The site on this SirA family protein from Bacillota poses a problem of mixed chemistry. A strand offers backbone hydrogen bonds, a neighbouring helix carries both acidic and basic side chains, and hydrophobic groups lie among them. A binder, here a nanobody, must cover the greasy surface without stranding the polar groups.

Target sequence: MEAVVDARGLMCPEPVLLTRRELQRLKKGKVRVIVDAAAARDNVTRLAQHEGWRVSVREEGNTWLLILEKD

Starting nanobody: QVQLVESGGGSVQAGGSLRLSCAASGSTSSLRIYGWFRQAPGKEREGVAALLSGSGFTYYANSVKGRFTVSLDNAKNTVYLQMNSLKPEDTALYYCAAAEATNTISLDESYYDYWGQGTQVTVSA

Here is the predicted structure of the unmutated complex.
Amino acid sequence: MEAVVDARGLMCPEPVLLTRRELQRLKKGKVRVIVDAAAARDNVTRLAQHEGWRVSVREEGNTWLLILEKD
Amino acid sequence: QVQLVESGGGSVQAGGSLRLSCAASGSTSSLRIYGWFRQAPGKEREGVAALLSGSGFTYYANSVKGRFTVSLDNAKNTVYLQMNSLKPEDTALYYCAAAEATNTISLDESYYDYWGQGTQVTVSA
């Protein structure tokens, strides 16, 4: 089960709120989050880790793809 | 209330192309996600392609990447699925689906609220 959250252009706290909603909805699986601010990258990472999801980050210019996974 | 109507299905030889259309009508201003799904005989329905209308972000099933392209004409509230290099295993009933007010795109059908009736695509060897 897989979802992608496009959080580019969103101001805090929207990237975190959108991500939390999806993590709670899925409970396990894979969520990809796209952000364009370093603060959003860090805050989504902390949220995901706190909720027990593994985080991988891929950087592409000023955009980051966060891959969140939980078995 | 939203209604989705698919068209453009038909029969084609392997290697051929088809373009599916899905016209959305009714209260369409809040639609944010469009998706294409398909169901082959004896198989579960599966997500094929999806598009997030605001950003234009697209997501594809691995089985169709590089062959299928989803696009949206905002002025006509019509989403398209261009299917190239068709294979017999692409034979299925193709459904258009849509959902409101979200920044999340998925090929999981539970994310979609509105569904069309389907259009048949048959690819012969």

Numbering runs sequentially along each chain rather than following an antibody scheme. All structures and effects described are computed predictions and may not reflect real binding. Each candidate is made from, and compared with, the best design so far.

## Candidate 1: Ile105 and Tyr111

The mutations p.Ile105Val and p.Tyr111Thr shorten two CDR3 residues. Ile105 pairs backbones with target Val4 and rests against it, while Tyr111 contacts target Ala3 and Arg25 and hydrogen-bonds to Glu22. Where both are made, predicted affinity slips. No reliable pose emerges, perhaps because the smaller side chains cover too little surface.

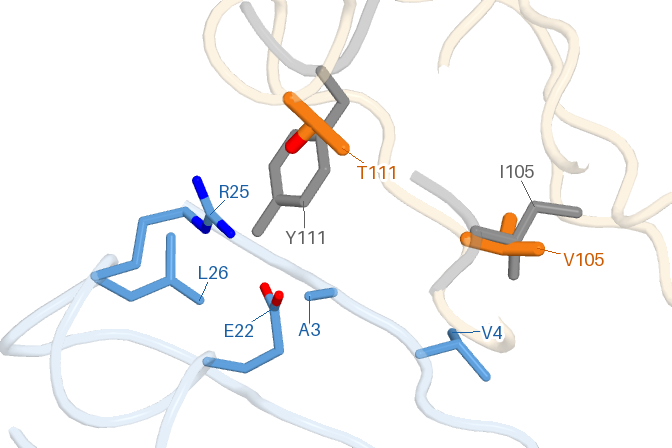
Mutations p.Ile105Val and p.Tyr111Thr near target Val4, Glu22 and Arg25, with old side chains gray, new ones orange and target residues blue. In every panel, a dashed line is a polar contact in that particular model; only those that persist from model to model count as bonds in the text.

## Candidate 2: Phe57 and Thr104

Here p.Phe57Tyr accompanies p.Thr104Gln. Phe57, in CDR2, lies against target Val4 and Ile34; Thr104, in CDR3, touches and hydrogen-bonds to target Glu22. If both are introduced, binding is expected to weaken. The pose is uncertain, and either larger, polar replacement could be responsible.

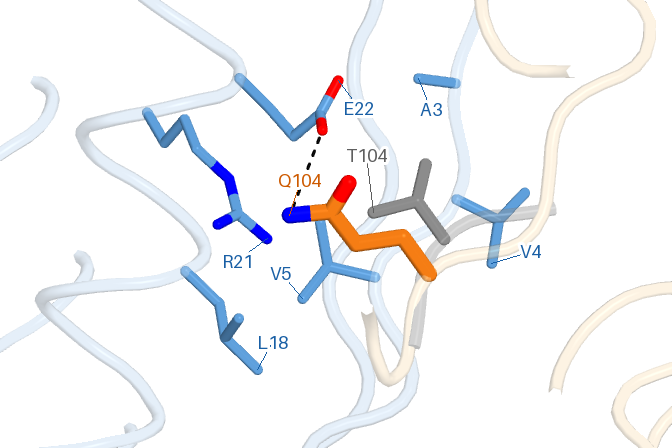
Mutation p.Thr104Gln near target Val5, Leu18 and Glu22.

## Candidate 3: Thr104 and Tyr111

Both residues replaced by p.Thr104Ala and p.Tyr111Leu hydrogen-bond to target Glu22. Introduce the pair and the prediction is a decline in binding. No dependable arrangement appears; neither new side chain can offer the carboxylate a hydrogen bond, which may matter.

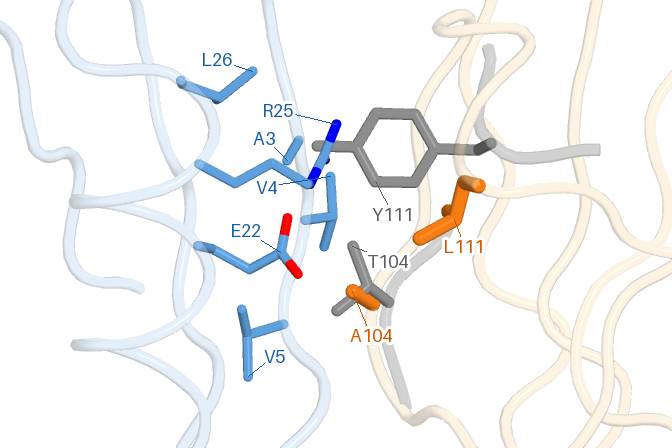
Mutations p.Thr104Ala and p.Tyr111Leu near target Glu22 and Arg25.

## Candidate 4: Phe57 and Ile105

The mutations p.Phe57Glu and p.Ile105Tyr replace hydrophobic neighbours of target Val4. In the modelled complex, this variant is affinity-reducing. Its placement is unresolved, but a carboxylate near target Asp6 and a bulky ring at 105 are both plausible liabilities.

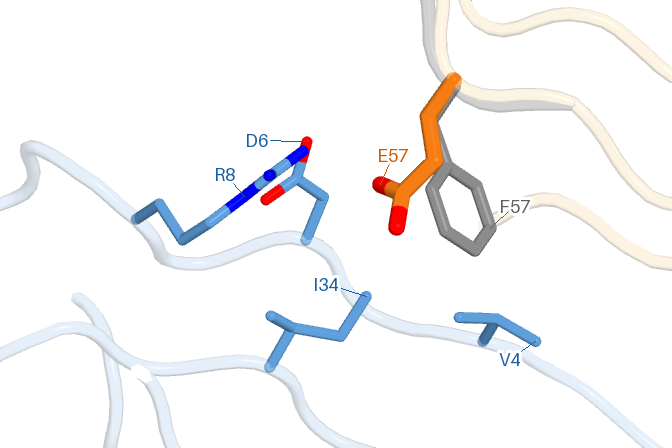
Mutation p.Phe57Glu, overlaid on the earlier pose, near target Val4, Asp6 and Ile34.

## Candidate 5: Asn103

In CDR3, Asn103 hydrogen-bonds to the backbone of target Asp6 through both main chain and side chain, and touches Leu18. The lone mutation p.Asn103Val is worth a look, because it impairs predicted binding. The pose becomes doubtful; a nonpolar side chain branching close to the backbone may suit this pairing poorly.

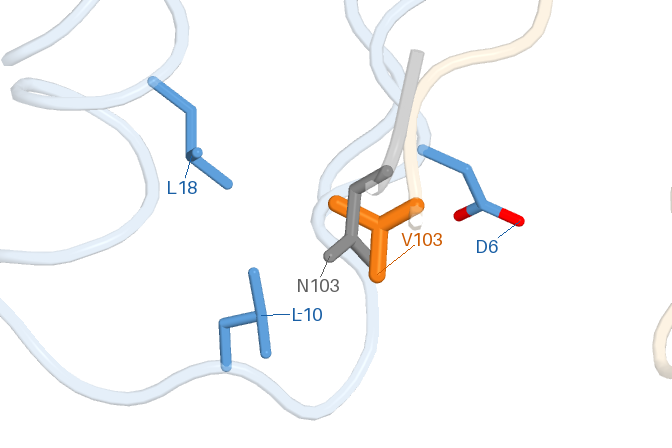
Mutation p.Asn103Val near target Asp6, Leu10 and Leu18.

## Candidate 6: Tyr59 and Thr104

In CDR2, p.Tyr59Phe removes a hydroxyl from a residue that hydrogen-bonds to target Glu2 and Arg32, while p.Thr104Arg replaces a partner of Glu22. Where both are made, computed affinity drops. No pose is trustworthy, and either the missing hydroxyl or arginine's bulk could explain it.

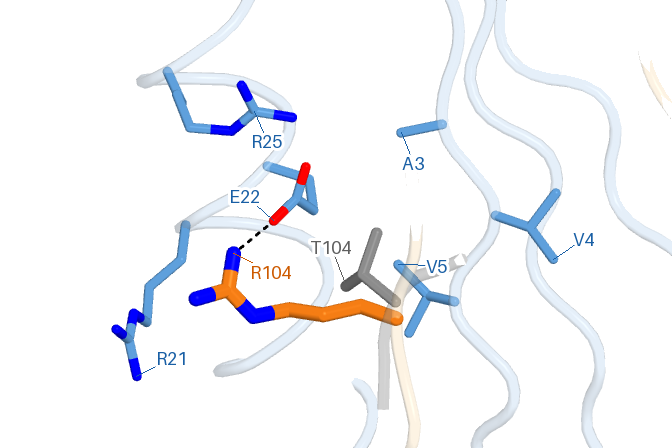
Mutation p.Thr104Arg near target Arg21, Glu22 and Arg25.

## Candidate 7: Asn103 and Asp108

This candidate combines p.Asn103Tyr, opposite target Asp6, with p.Asp108Glu, at a CDR3 residue touching target Met1. If they are introduced, binding is predicted to weaken. The complex is poorly defined; tyrosine may be too large, though its effect is not isolated.

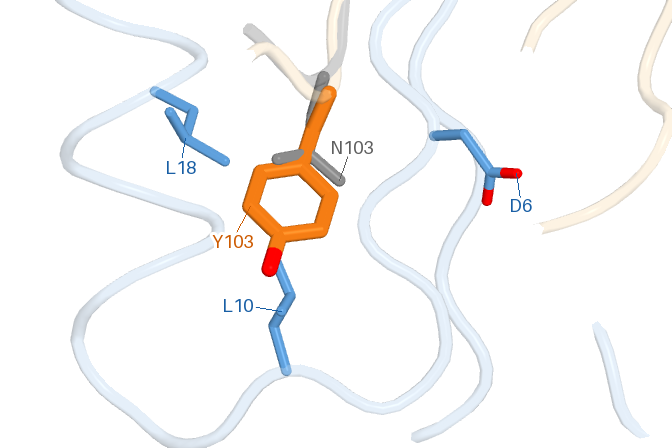
Mutation p.Asn103Tyr near target Asp6, Leu10 and Leu18.

## Candidate 8: Asn103 and Ile105

The mutations p.Asn103Ile and p.Ile105Tyr alter the residues that pair backbones with target Asp6 and Val4. Introduce them and the result is a modelled decline in binding. No convincing pose remains. Isoleucine branches as valine does, so candidate 5's difficulty may recur.

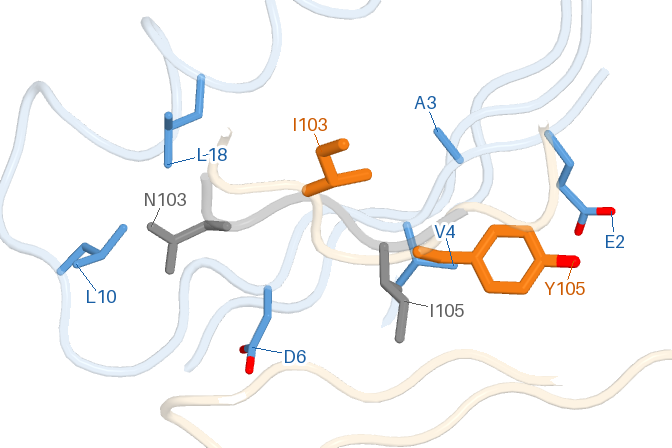
Mutations p.Asn103Ile and p.Ile105Tyr, overlaid on the earlier pose, near target Val4, Asp6 and Leu18.

## Candidate 9: Thr104 and Asp108

Here p.Thr104Val removes the hydroxyl facing target Glu22, and p.Asp108Met removes the charge beside target Met1. The variant is predicted to be affinity-enhancing, and both mutations are carried forward.

Val104 still touches Glu22, and Met108 reaches target Leu26 as well as Met1. Elsewhere, binder Ser110 loses its backbone hydrogen bond to target Arg25, and Tyr111 leaves target Ala3. Valine preserves threonine's shape and methionine extends hydrophobic contact, which together may outweigh the losses.

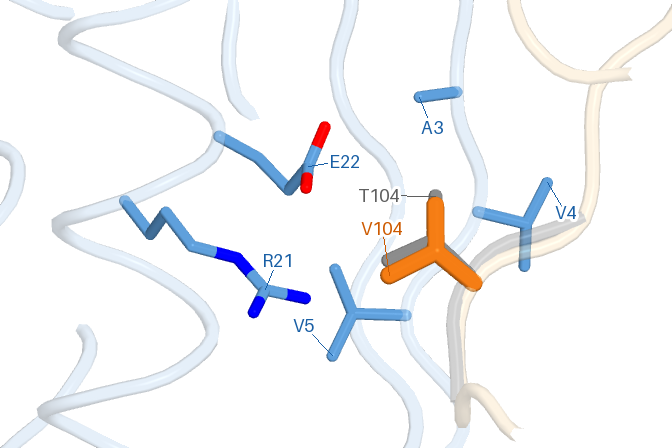
Mutation p.Thr104Val near target Val5, Arg21 and Glu22.

## Candidate 10: Leu52 and Ile105

Leu52, in CDR2, touches target Asp6, and Ile105 lies against target Val4. The pair p.Leu52Phe and p.Ile105Met merits a look, because it severely impairs predicted binding. With no credible pose, a poor steric fit at either position is only a conjecture.

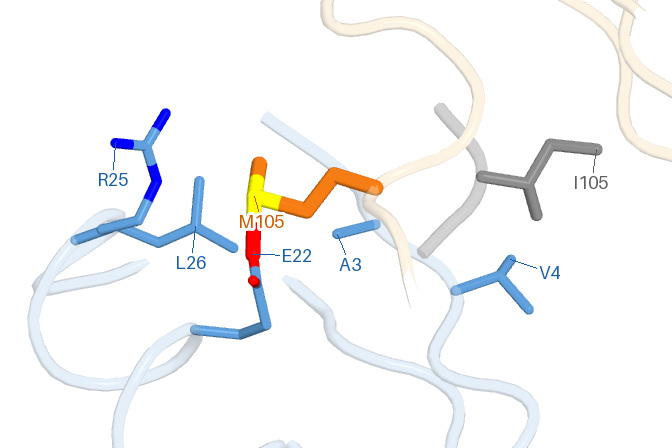
Mutation p.Ile105Met near target Ala3, Val4 and Glu22.

## Candidate 11: Asn103 and Ser110

The mutation p.Asn103His changes the partner of target Asp6, and p.Ser110Glu a CDR3 residue that only grazes target Arg25. Where both are made, predicted affinity is preserved, and neither is adopted.

His103 keeps the backbone pairing and touches target Leu10 and Leu18, perhaps offsetting the lost side-chain hydrogen bond. Glu110 stays marginal. Losing asparagine's amide therefore seems insufficient to explain the earlier results at 103.

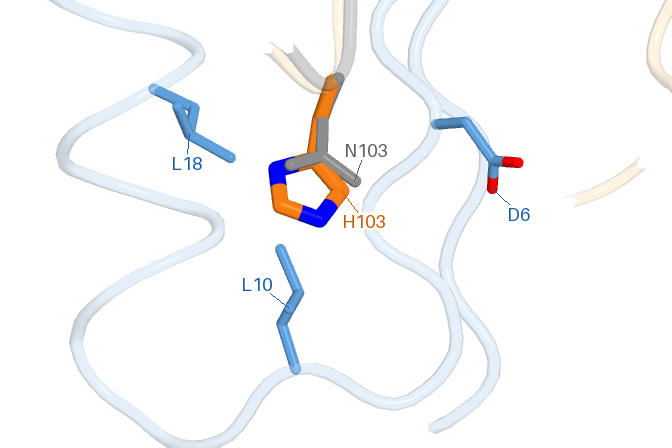
Mutation p.Asn103His near target Asp6, Leu10 and Leu18.

## Candidate 12: Ile33 and Ser110

In CDR1, p.Ile33Arg replaces a residue with no persistent target contact, while p.Ser110Asp revisits the fringe of target Arg25. If both are introduced, binding is expected to improve, and both are kept.

Arg33 makes no lasting contact and Asp110 only brushes Arg25, although binder Tyr111 regains target Ala3. These contacts leave the gain largely unexplained.

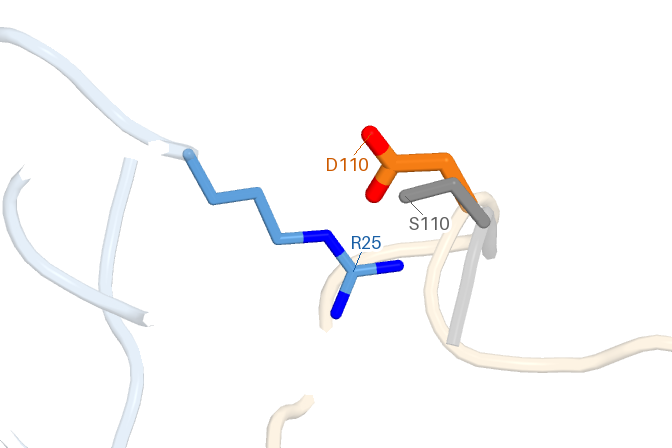
Mutation p.Ser110Asp beside target Arg25.

## Candidate 13: Tyr59 and Tyr111

Tyr59 now hydrogen-bonds to target Glu2 and touches Val4; Tyr111 hydrogen-bonds to target Glu22 and spans Ala3, Arg25 and Leu26. Introduce p.Tyr59Ala with p.Tyr111Arg and the prediction is a steep decline in binding. The pose is unreliable, plausibly because both aromatic surfaces vanish and a positive charge arrives near Arg25.

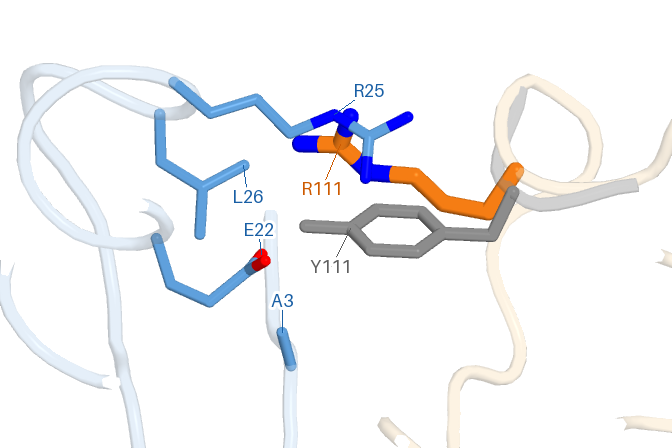
Mutation p.Tyr111Arg, overlaid on the earlier pose, near target Glu22, Arg25 and Leu26.

## Candidate 14: Phe57

The single mutation p.Phe57Leu replaces the ring lying against target Val4 and Ile34. In the modelled complex it is strongly affinity-enhancing, and it is carried forward.

Leu57 retains Ile34 and touches target Asp6 in place of Val4. A smaller hydrophobic group probably fits better, consistent with the poorer predictions for pairs containing tyrosine or glutamate here.

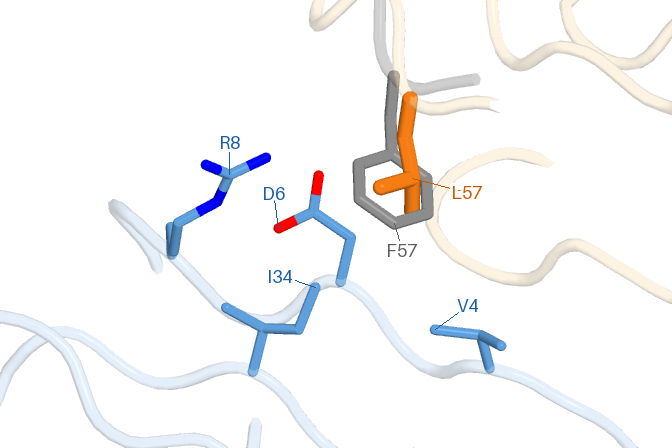
Mutation p.Phe57Leu near target Val4, Asp6 and Ile34.

## Candidate 15: Ala99 and Ala101

Neither CDR3 alanine replaced by p.Ala99Gly and p.Ala101Glu has a steady partner on the target. The pair deserves a look, because it improves predicted binding, and both mutations stay.

Gly99 remains out of contact, whereas Glu101 forms a salt bridge with target Arg21, the likelier source of the gain.

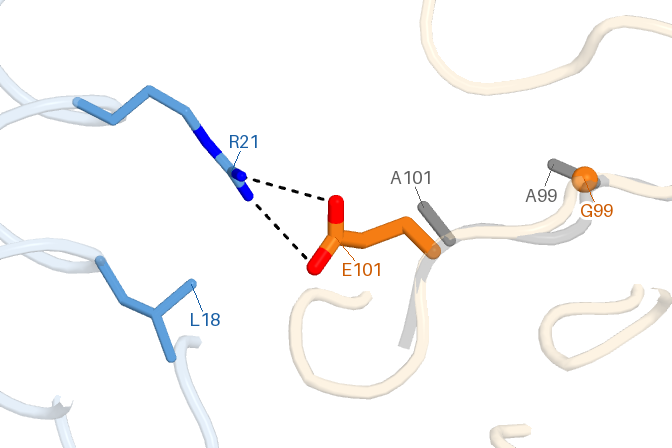
Mutations p.Ala99Gly and p.Ala101Glu with target Leu18 and Arg21.

## Candidate 16: Glu101

The mutation p.Glu101Gly removes the side chain paired with target Arg21. Where it is made, computed affinity slips, so glutamate stays. Gly101 holds no contact, supporting a role for the salt bridge, though added loop flexibility could also contribute.

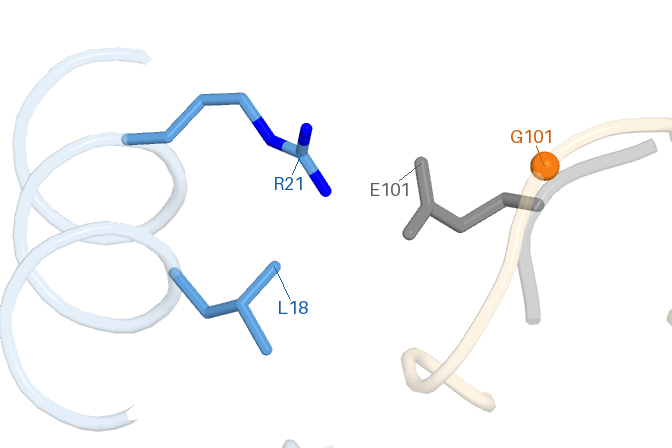
Mutation p.Glu101Gly near target Leu18 and Arg21.

## Candidate 17: Ser106

In CDR3, Ser106 hydrogen-bonds to the backbone of target Glu2 and touches Ala3. If p.Ser106Thr is introduced, binding is predicted to weaken, so serine stays. Thr106 makes the same contacts, which therefore do not explain the loss.

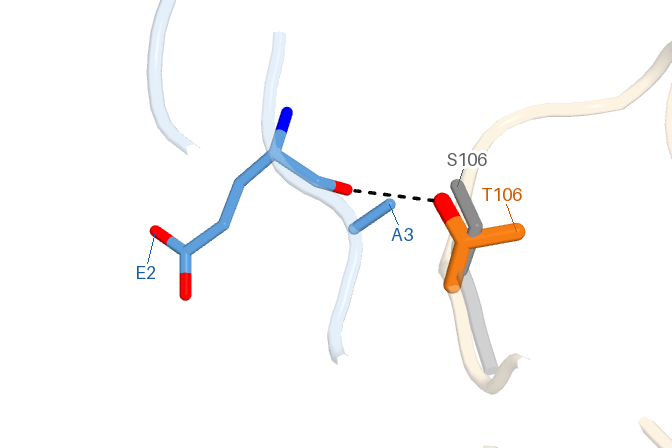
Mutation p.Ser106Thr beside target Glu2 and Ala3.

## What the site favors

The best design overall is candidate 15, carrying p.Ile33Arg, p.Phe57Leu, p.Ala99Gly, p.Ala101Glu, p.Thr104Val, p.Asp108Met and p.Ser110Asp. It is predicted to bind far better than the starting nanobody, with a confidently modelled interface.

Final sequence: QVQLVESGGGSVQAGGSLRLSCAASGSTSSLRRYGWFRQAPGKEREGVAALLSGSGLTYYANSVKGRFTVSLDNAKNTVYLQMNSLKPEDTALYYCAAGEETNVISLMEDYYDYWGQGTQVTVSA

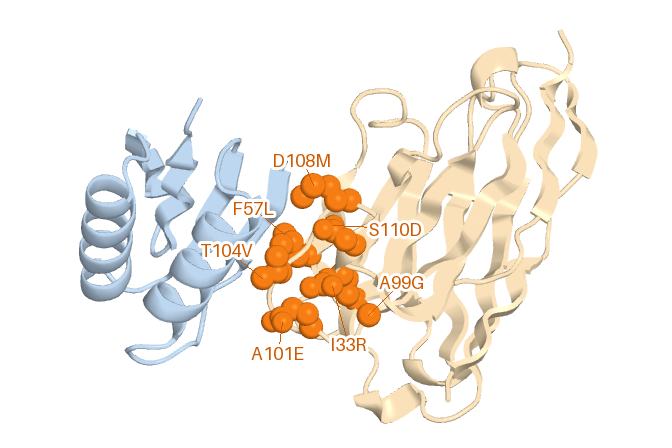
The final complex, with the target pale blue, the binder pale orange and side chains that differ from the start as orange spheres.

The predictions favor a CDR3 that pairs along the target's strand: Asn103 with Asp6, Ile105 with Val4, and Ser106 with the backbone of Glu2. Against the helix, they favor an acidic residue at 101 for Arg21, compact valine at 104 beside Glu22, methionine at 108 reaching Met1 and Leu26, and tyrosine at 111 engaging Glu22 and Arg25. Asp110 ultimately hydrogen-bonds to Arg25 through its backbone. In CDR2, they favor leucine at 57 against target Ile34, with Ser55 and Tyr59 retained as hydrogen-bond partners for Asp6 and Glu2.

The clearest changes to avoid on these predictions are valine at 103, glycine at 101 and threonine at 106. Long side chains at 104 and replacements of Ile105, Tyr59 or Tyr111 also look unfavorable, though that evidence comes only from paired mutations.